# Reshaping a nanobody against indole-3-glycerol phosphate synthase

The target is indole-3-glycerol phosphate synthase from Clostridia: MILDEIVKAKRPQLELEKQNMPLTKIIEECSGKVTRDFKKVLGKEEISIIAEIKKASPSKGIIVEDFDPVGIAKIYESIDIDAVSVLTEKNFFKGSDKYISKVKGVNSKPILRKDFIIDTYQIYQSKFIGADAILLITAILKDKLKDYYNLAQSIGLQCLVEVHDEEELEIALEAGCSIVGINNRNLKDFTEDLKNTERIIKKIPEKVLVVSESAIKAPEDIRYLKELGVNAVLIGETFMRNIKDEYKLRDFIKQSKF

The starting binder is a nanobody of 119 residues: EVQLLESGGGEVQPGGSLRLSCAASGFTVSTTDMSWYRQAPGKQREWVSHISRDGTISYAESVKGRFTISRDNAKNTLYLQMSSLRAEDTAVYYCARLNVVNLIPTLVWGQGTLVTVKP

Predicted structure:
Amino acid sequence: MILDEIVKAKRPQLELEKQNMPLTKIIEECSGKVTRDFKKVLGKEEISIIAEIKKASPSKGIIVEDFDPVGIAKIYESIDIDAVSVLTEKNFFKGSDKYISKVKGVNSKPILRKDFIIDTYQIYQSKFIGADAILLITAILKDKLKDYYNLAQSIGLQCLVEVHDEEELEIALEAGCSIVGINNRNLKDFTEDLKNTERIIKKIPEKVLVVSESAIKAPEDIRYLKELGVNAVLIGETFMRNIKDEYKLRDFIKQSKF
Amino acid sequence: EVQLLESGGGEVQPGGSLRLSCAASGFTVSTTDMSWYRQAPGKQREWVSHISRDGTISYAESVKGRFTISRDNAKNTLYLQMSSLRAEDTAVYYCARLNVVNLIPTLVWGQGTLVTVKP
Repeated sequence: MILDEIVKAKRPQLELEKQNMPLTKIIEECSGKVTRDFKKVLGKEEISIIAEIKKASPSKGIIVEDFDPVGIAKIYESIDIDAVSVLTEKNFFKGSDKYISKVKGVNSKPILRKDFIIDTYQIYQSKFIGADAILLITAILKDKLKDYYNLAQSIGLQCLVEVHDEEELEIALEAGCSIVGINNRNLKDFTEDLKNTERIIKKIPEKVLVVSESAIKAPEDIRYLKELGVNAVLIGETFMRNIKDEYKLRDFIKQSKF
Repeated sequence: EVQLLESGGGEVQPGGSLRLSCAASGFTVSTTDMSWYRQAPGKQREWVSHISRDGTISYAESVKGRFTISRDNAKNTLYLQMSSLRAEDTAVYYCARLNVVNLIPTLVWGQGTLVTVKP
């Protein structure tokens, strides 16, 4: 499964990161950092849009050859999106931790760090590099999810907690998560189905904010998801493939927000 | 009670050497990450060096090649061997212990020891 390969590759990278930026160094830096309110922008009456900055993915390969995260962040500042998701995973997504601060320098929206958190060090690392929110993947963390969630909360990081099925949803709800992301992509075969959101959202309490991830290609998809009770959508590939055509992006957003 | 007591500071000429010691009590130095910090007059405290529980060591670029962190488990003591000292190294040096309770890390500090490198 692709998650296992990503986790396997992350472990030695993380050991090098810890050597270069040990926890004893970064603790002092984290206490003074203030975050933008990620949860607040998702609780609106109209659908909220989390726009992703992503060069590549395991299922799609290179999406944007001429990748300029600062330029993309400037475009996202000028259009009606609510938060920015930034890939920082190096090997499979061609991301970088350095993109967080660069994006934050030119974009006023809350920044979600999209990476694969497998070690509590990365929670402090996320705060240190300037993220406002982090991704916690239930399929990776399992019985550790509650501890990781509580740690993130304790240092002022909000969390998007990703689930793929009802079993993972139960773990997330038992941990007390207030923002749940439903991933419409099957991680074993990369098939995509928006009906995964329909199946899972029925079991989510109304007070929990719901984000639908992957497989969003047209404003009609967003209309369908909003009618199900989804609060926000996370859009990557669709925006990245059209990033040079701001008219298409503005039109997509206009048709989506109602 | 956890305590960290630094010693070994003093005045030294440029190019000289000093060894700082941090005697620990209330815990065993090999069971946690340990670090040295320093604070020059009028400046913020800065990280100098780190040794992890498993013995992994790292240094700030400004001291790499000149300073050596080590520990003696039998004496429950952390050391900082400083050589090729420069005026810029003048500071109060602090020993720090990583303390983790319910996944929340904090640093526990010693009192500090003054190192003065004469201009």

The site is mostly helical. One part runs from target Gln19 to Glu28 and includes Pro22, Leu23, Thr24, Lys25 and Ile27. The other includes target Thr120, Tyr124 and the helix around Asp147 and Leu151. Numbering is sequential along each chain and follows no antibody scheme.

In the starting binder, Ser35 of CDR1 and His50 and Thr56 of CDR2 meet the first part, along with framework residues Tyr37, Trp47 and Trp109. CDR3 spans both parts through Leu103, Pro105 and Leu107. Each mutant is made from the working design, the best one so far, and compared with it. All structures and binding effects described here are computed predictions, not measurements.

## Ser35Gln

What does Ser35Gln do to complex formation? It is predicted to disfavour it strongly. The binder's small Ser35 rests against target Thr24, whereas Gln35 meets target Leu23 and the nanobody sits in a different pose. A likely reading is that the longer side chain cannot fit where serine does, so the binder has to shift. Ser35 stays.

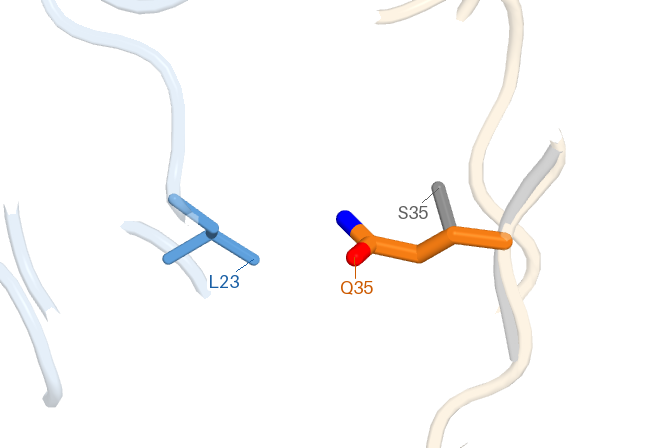
Ser35Gln near target Leu23, with the earlier binder laid onto the new pose, the old side chain in gray, the new in orange and the target in blue. Here and below, any dashes link polar atoms that lie close in one sampled model; some don't hold up in repeat predictions, and the text doesn't count them.

## Ile104Arg

Is the binder improved by Ile104Arg? It appears so, with better predicted binding. In CDR3, Ile104 only grazes target Tyr124 and Leu151, while Arg104 settles against Leu151. Arginine has a long hydrocarbon stem that can lie on a leucine and leave its charged tip in water, which may suit this spot better than a short, branched side chain. Arg104 joins the working design.

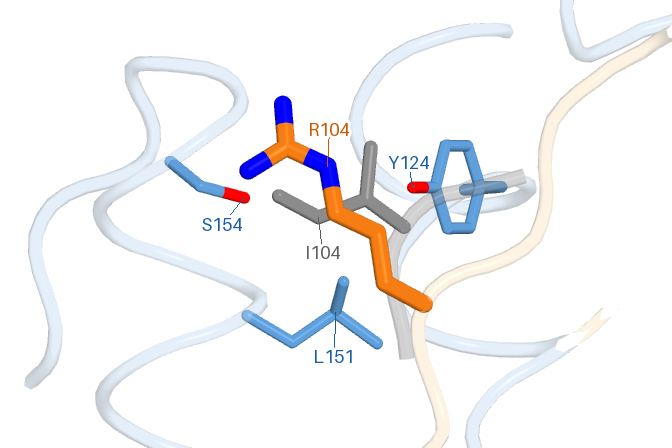
Ile104Arg with target Tyr124, Leu151 and Ser154.

## Ile57Thr

How does Ile57Thr compare with the working design? It is predicted to outperform it. Neither isoleucine nor threonine at this CDR2 position keeps up any contact with the target. Elsewhere, binder Arg104 gains a hydrogen bond to target Ser154. That bond may contribute, but the contacts do not explain how a swap in another loop would bring it about. Thr57 is carried forward.

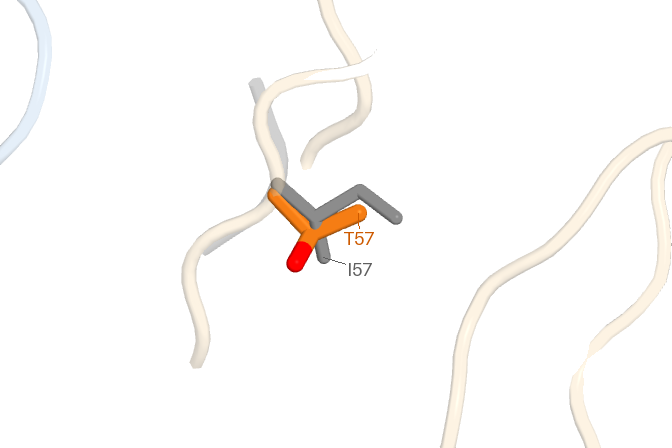
Ile57Thr, with no target residue near enough to be drawn.

## His50Trp

Is the His50Trp mutant a stronger binder? No, it is predicted to be much weaker. Binder His50 lies against target Pro22 and Thr24 and forms a hydrogen bond with Thr24. Tryptophan touches both residues but lacks that bond.

The neighbours adjust too: binder Ser35 trades its packing on Thr24 for a hydrogen bond, and binder Ser58 gains one to the backbone of target Gln19. The large indole ring may crowd this area in a way the new bonds cannot offset. His50 is kept.

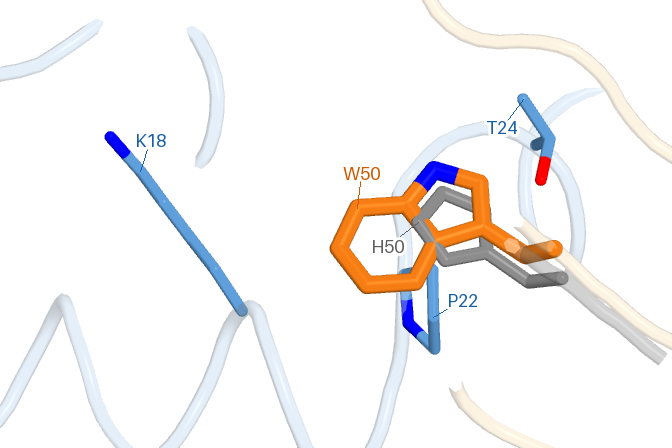
His50Trp with target Lys18, Pro22 and Thr24.

## Leu103Thr

What does Leu103Thr mean for target engagement? Weaker engagement is predicted. In the working design, Leu103 of CDR3 leans on target Asp147. Thr103 loses that contact and only brushes target Leu151. Threonine is shorter and more polar, and it probably cannot cover the surface that leucine reaches. Leu103 remains.

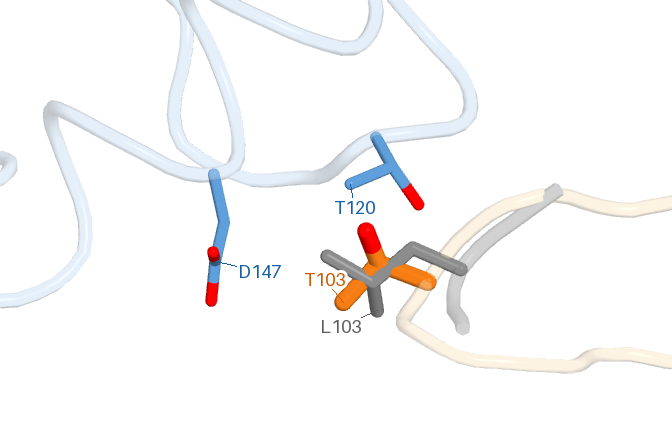
Leu103Thr with target Thr120 and Asp147.

## Asp33Asn

How does Asp33Asn rate as a modification? It is most likely very harmful to binding, according to the prediction. Both residues at this CDR1 position make only glancing contact with target Thr24, so the contacts do not explain the loss. The swap keeps the size of the side chain but removes its negative charge, which might matter for electrostatics or for the shape of the binder's loops. Asp33 stays.

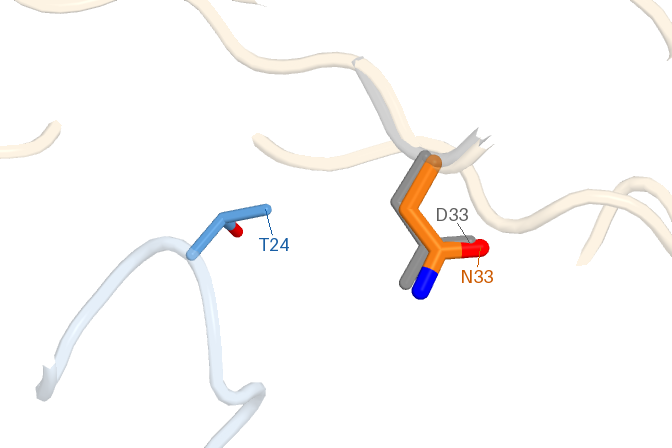
Asp33Asn beside target Thr24.

## Leu107Lys

How does complex formation respond to Leu107Lys? It is predicted to be heavily disfavoured. Leu107 in CDR3 nestles against target Thr24, Ile27 and Glu28, which line one face of a helix. With lysine, the binder cannot be placed reliably, so its new contacts are unknown.

A positive charge near Glu28 might look attractive, but this position also covers the nonpolar Ile27. A branched hydrocarbon probably fits that surface better than a charge that needs water around it. Leu107 is retained.

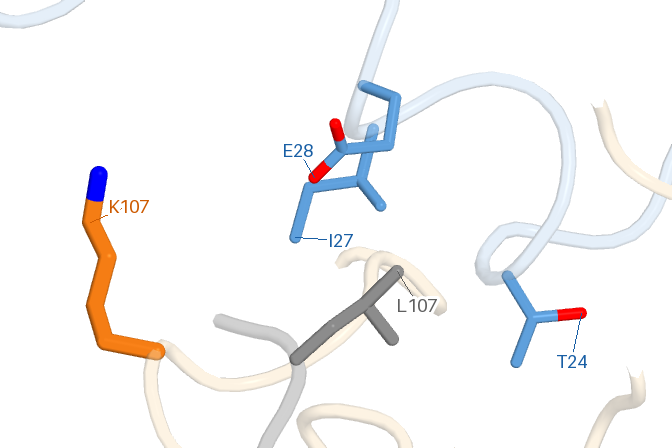
Leu107Lys laid onto the earlier design's pose, with target Thr24, Ile27 and Glu28.

## Ser35Tyr

Does Ser35Tyr improve the binder? It appears not, as predicted binding worsens sharply. Like glutamine, tyrosine meets target Leu23 in place of Thr24, and the binder adopts another pose. Two chemically different side chains, both larger than serine, give the same result, which suggests that room is limited here. The working design keeps Ser35.

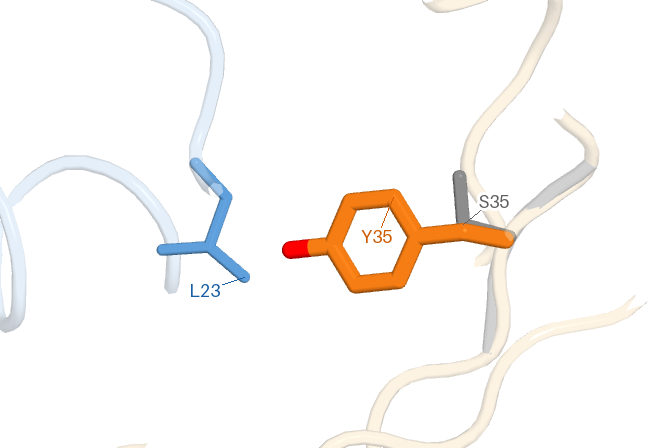
Ser35Tyr near target Leu23, with the earlier binder laid onto the new pose.

## Leu98Ile

How does Leu98Ile fare against the working design? It is predicted to underperform by a wide margin. Leu98 in CDR3 contacts target Leu23, and isoleucine extends this to Thr24 and Ile27. Meanwhile, binder Leu107 loses its contact with target Glu28.

Isoleucine branches closer to the backbone than leucine, and that shape may disturb how CDR3 lies on the helix. Touching more target residues does not necessarily mean a better fit. Leu98 stays.

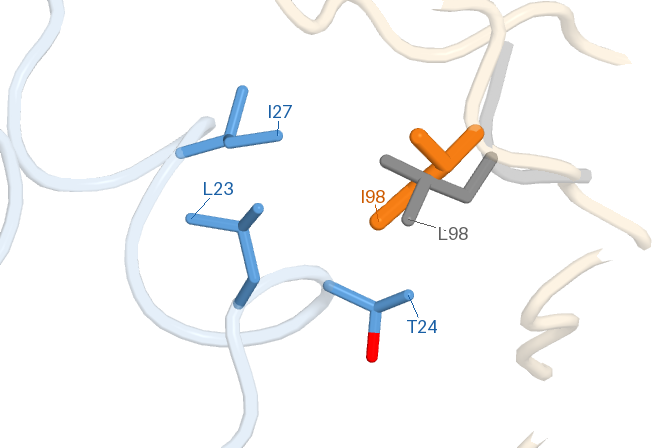
Leu98Ile with target Leu23, Thr24 and Ile27.

## Thr56His/Pro105Ala

Does Thr56His/Pro105Ala make a stronger binder? Yes, it is predicted to be stronger. In CDR2, His56 rests on target Gln19, as threonine does. In CDR3, Pro105 touches target Leu23, Ile27 and Tyr124. Ala105 gives up Leu23, keeps the other two and adds a hydrogen bond from its backbone to Tyr124. Binder Leu103 also picks up a contact with target Thr120.

Replacing proline frees a backbone NH and loosens the local geometry, either of which might allow the new bond. The swaps arrive together, however, so neither can take the credit alone. Both enter the working design.

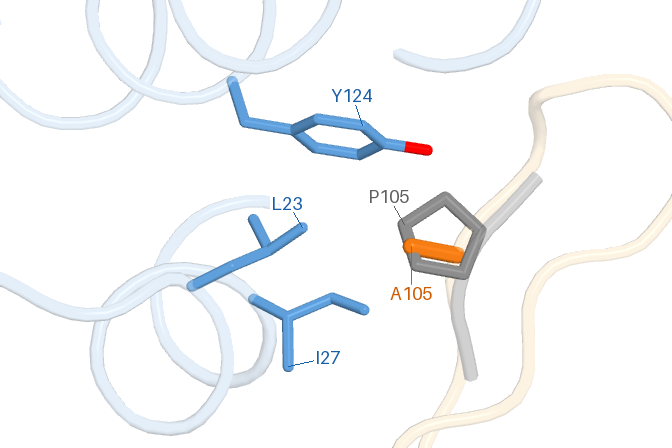
Pro105Ala with target Leu23, Ile27 and Tyr124.

## Leu103Thr/Ala105Trp

What happens to target engagement with Leu103Thr/Ala105Trp? It is expected to be far weaker. Before the swaps, binder Leu103 covers target Thr120 and Asp147, and binder Ala105 sits against Ile27 and Tyr124 with its backbone hydrogen bond. Afterwards, the modelled arrangement is too uncertain to assign contacts.

Leu103Thr is already unfavourable alone in an earlier design, and tryptophan may be too bulky for the space that alanine or proline occupies. The share due to each swap is unknown, and neither is kept.

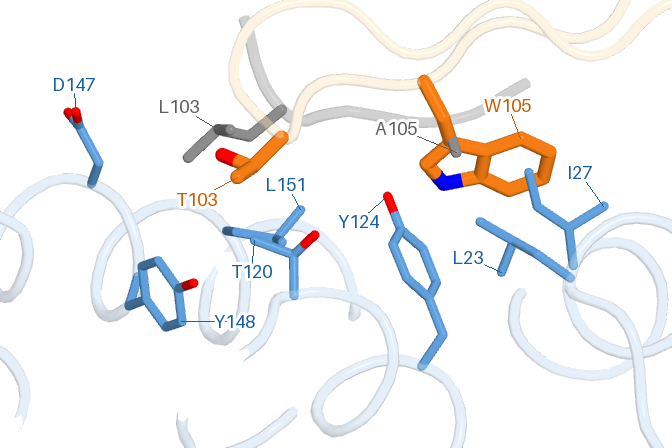
Leu103Thr/Ala105Trp laid onto the earlier design's pose, with target residues including Ile27, Thr120, Tyr124 and Asp147.

## His56Asn

Is His56Asn beneficial, harmful or neutral? Most likely neutral, with predicted binding about the same. Binder His56 lies against target Gln19, while asparagine hardly reaches it. Close packing there therefore seems to add little. This hints that Pro105Ala matters more in the earlier pair, although no mutant tests it alone. With nothing gained, His56 remains.

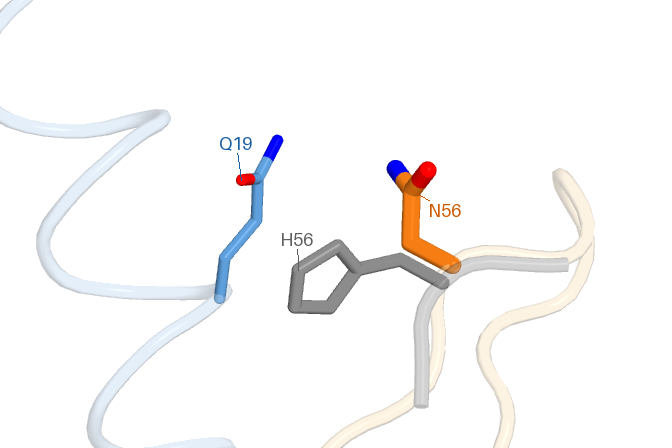
His56Asn beside target Gln19.

## Leu107His

What is the effect of Leu107His on complex formation? The complex is predicted to be much less favoured. Binder Leu107 spans target Thr24, Ile27 and Glu28, but the histidine mutant yields no dependable placement on the target. A flexible, charged side chain and a polar ring now both do poorly here, which points to a need for leucine's nonpolar surface, its shape or both. Leu107 stays.

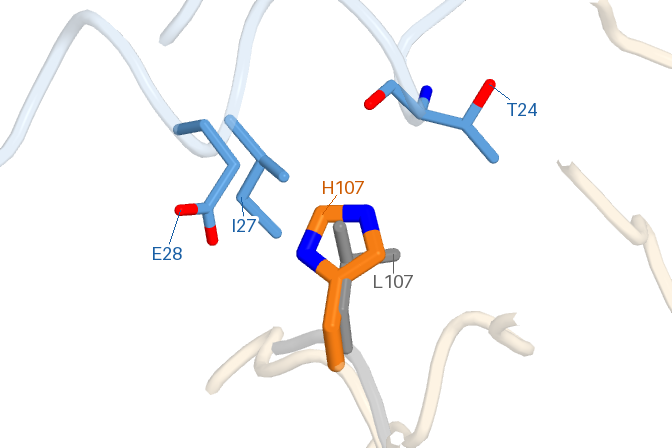
Leu107His laid onto the earlier design's pose, with target Thr24, Ile27 and Glu28.

## His50Ala

Is the binder improved by His50Ala? It appears not, since predicted binding hardly changes. Alanine keeps the contact with target Pro22 but loses histidine's hydrogen bond to Thr24. Binder Ser58 comes to rest on Pro22, and binder Leu107 loses touch with target Glu28.

The hydrogen bond thus seems dispensable. Both alanine and tryptophan lack it, yet only tryptophan is costly, so bulk is the likelier trouble with His50Trp. The working design keeps His50.

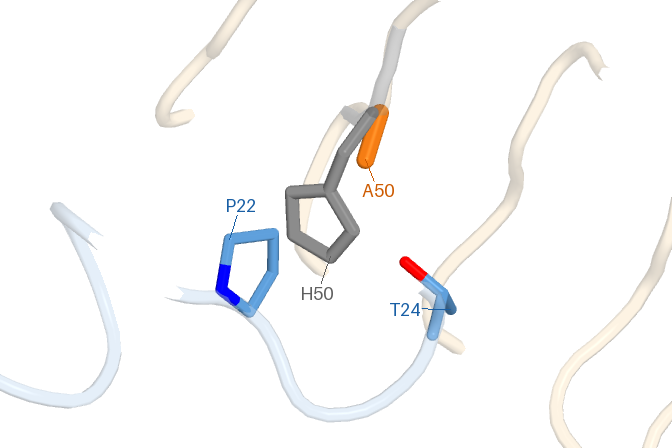
His50Ala with target Pro22 and Thr24.

## Leu98Phe

How does Leu98Phe measure up to the working design? It is predicted to fall far short. Binder Leu98 rests on target Leu23, while phenylalanine also reaches Thr24 and Ile27. Further along CDR3, Leu103 loses its contact with target Thr120. As with isoleucine, broader contact at position 98 comes with a loss elsewhere in the loop, suggesting that a different shape here unsettles CDR3. Leu98 is kept.

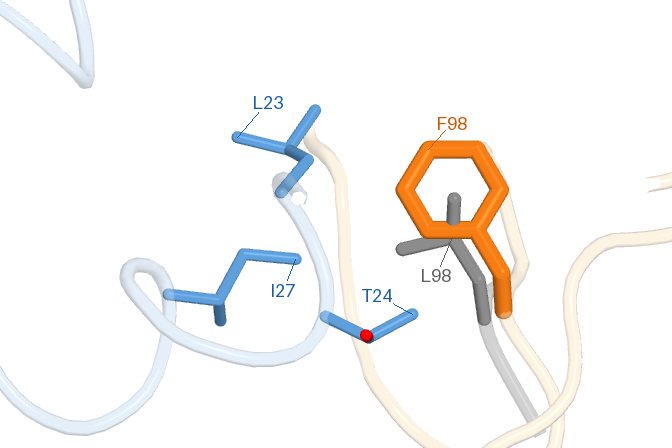
Leu98Phe with target Leu23, Thr24 and Ile27.

## The final design

The best design overall carries Thr56His/Ile57Thr/Ile104Arg/Pro105Ala. It is predicted to bind far better than the starting nanobody, and its interface is modelled with confidence.

Its sequence is: EVQLLESGGGEVQPGGSLRLSCAASGFTVSTTDMSWYRQAPGKQREWVSHISRDGHTSYAESVKGRFTISRDNAKNTLYLQMSSLRAEDTAVYYCARLNVVNLRATLVWGQGTLVTVKP

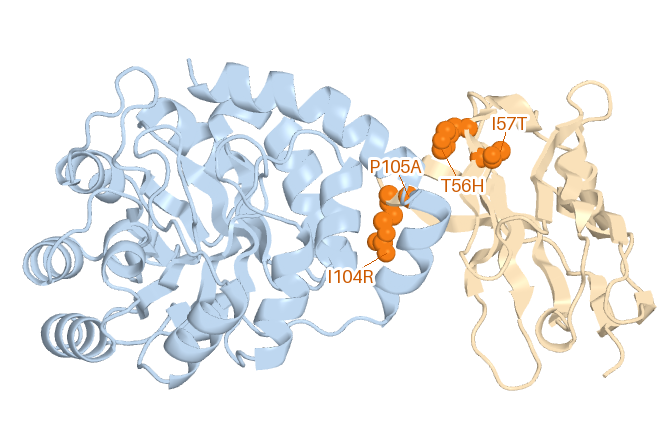
The whole final complex, with the target in pale blue, the binder in pale orange and the side chains of Thr56His/Ile57Thr/Ile104Arg/Pro105Ala as orange spheres.

## What does this target want from a binder?

The predictions favour a close, uncrowded fit around target Leu23, Thr24, Ile27 and Glu28. On the binder, that means a small serine at 35, leucine at 98 and a nonpolar leucine at 107, with either histidine or alanine at 50. Framework Tyr37, Trp47 and Trp109 add aromatic packing, and Tyr37 forms a hydrogen bond to the backbone of target Thr24, though no mutant tests these three.

Across the rest of the site, the predictions favour binder Leu103 against target Thr120 and Asp147, and a long Arg104 reaching target Ser154. They also favour a small Ala105, introduced together with His56, whose backbone bonds to target Tyr124. Binder position 56 accepts histidine or asparagine, while Asp33 and Thr57 are preferred for reasons their own contacts leave open.

The binder changes to avoid, by these predictions, are added bulk at 35 or 50, isoleucine or phenylalanine at 98, a short polar residue at 103, charged or polar residues at 107, and asparagine at 33. Tryptophan at 105 is suspect as well, though it is tried only alongside another unfavourable swap.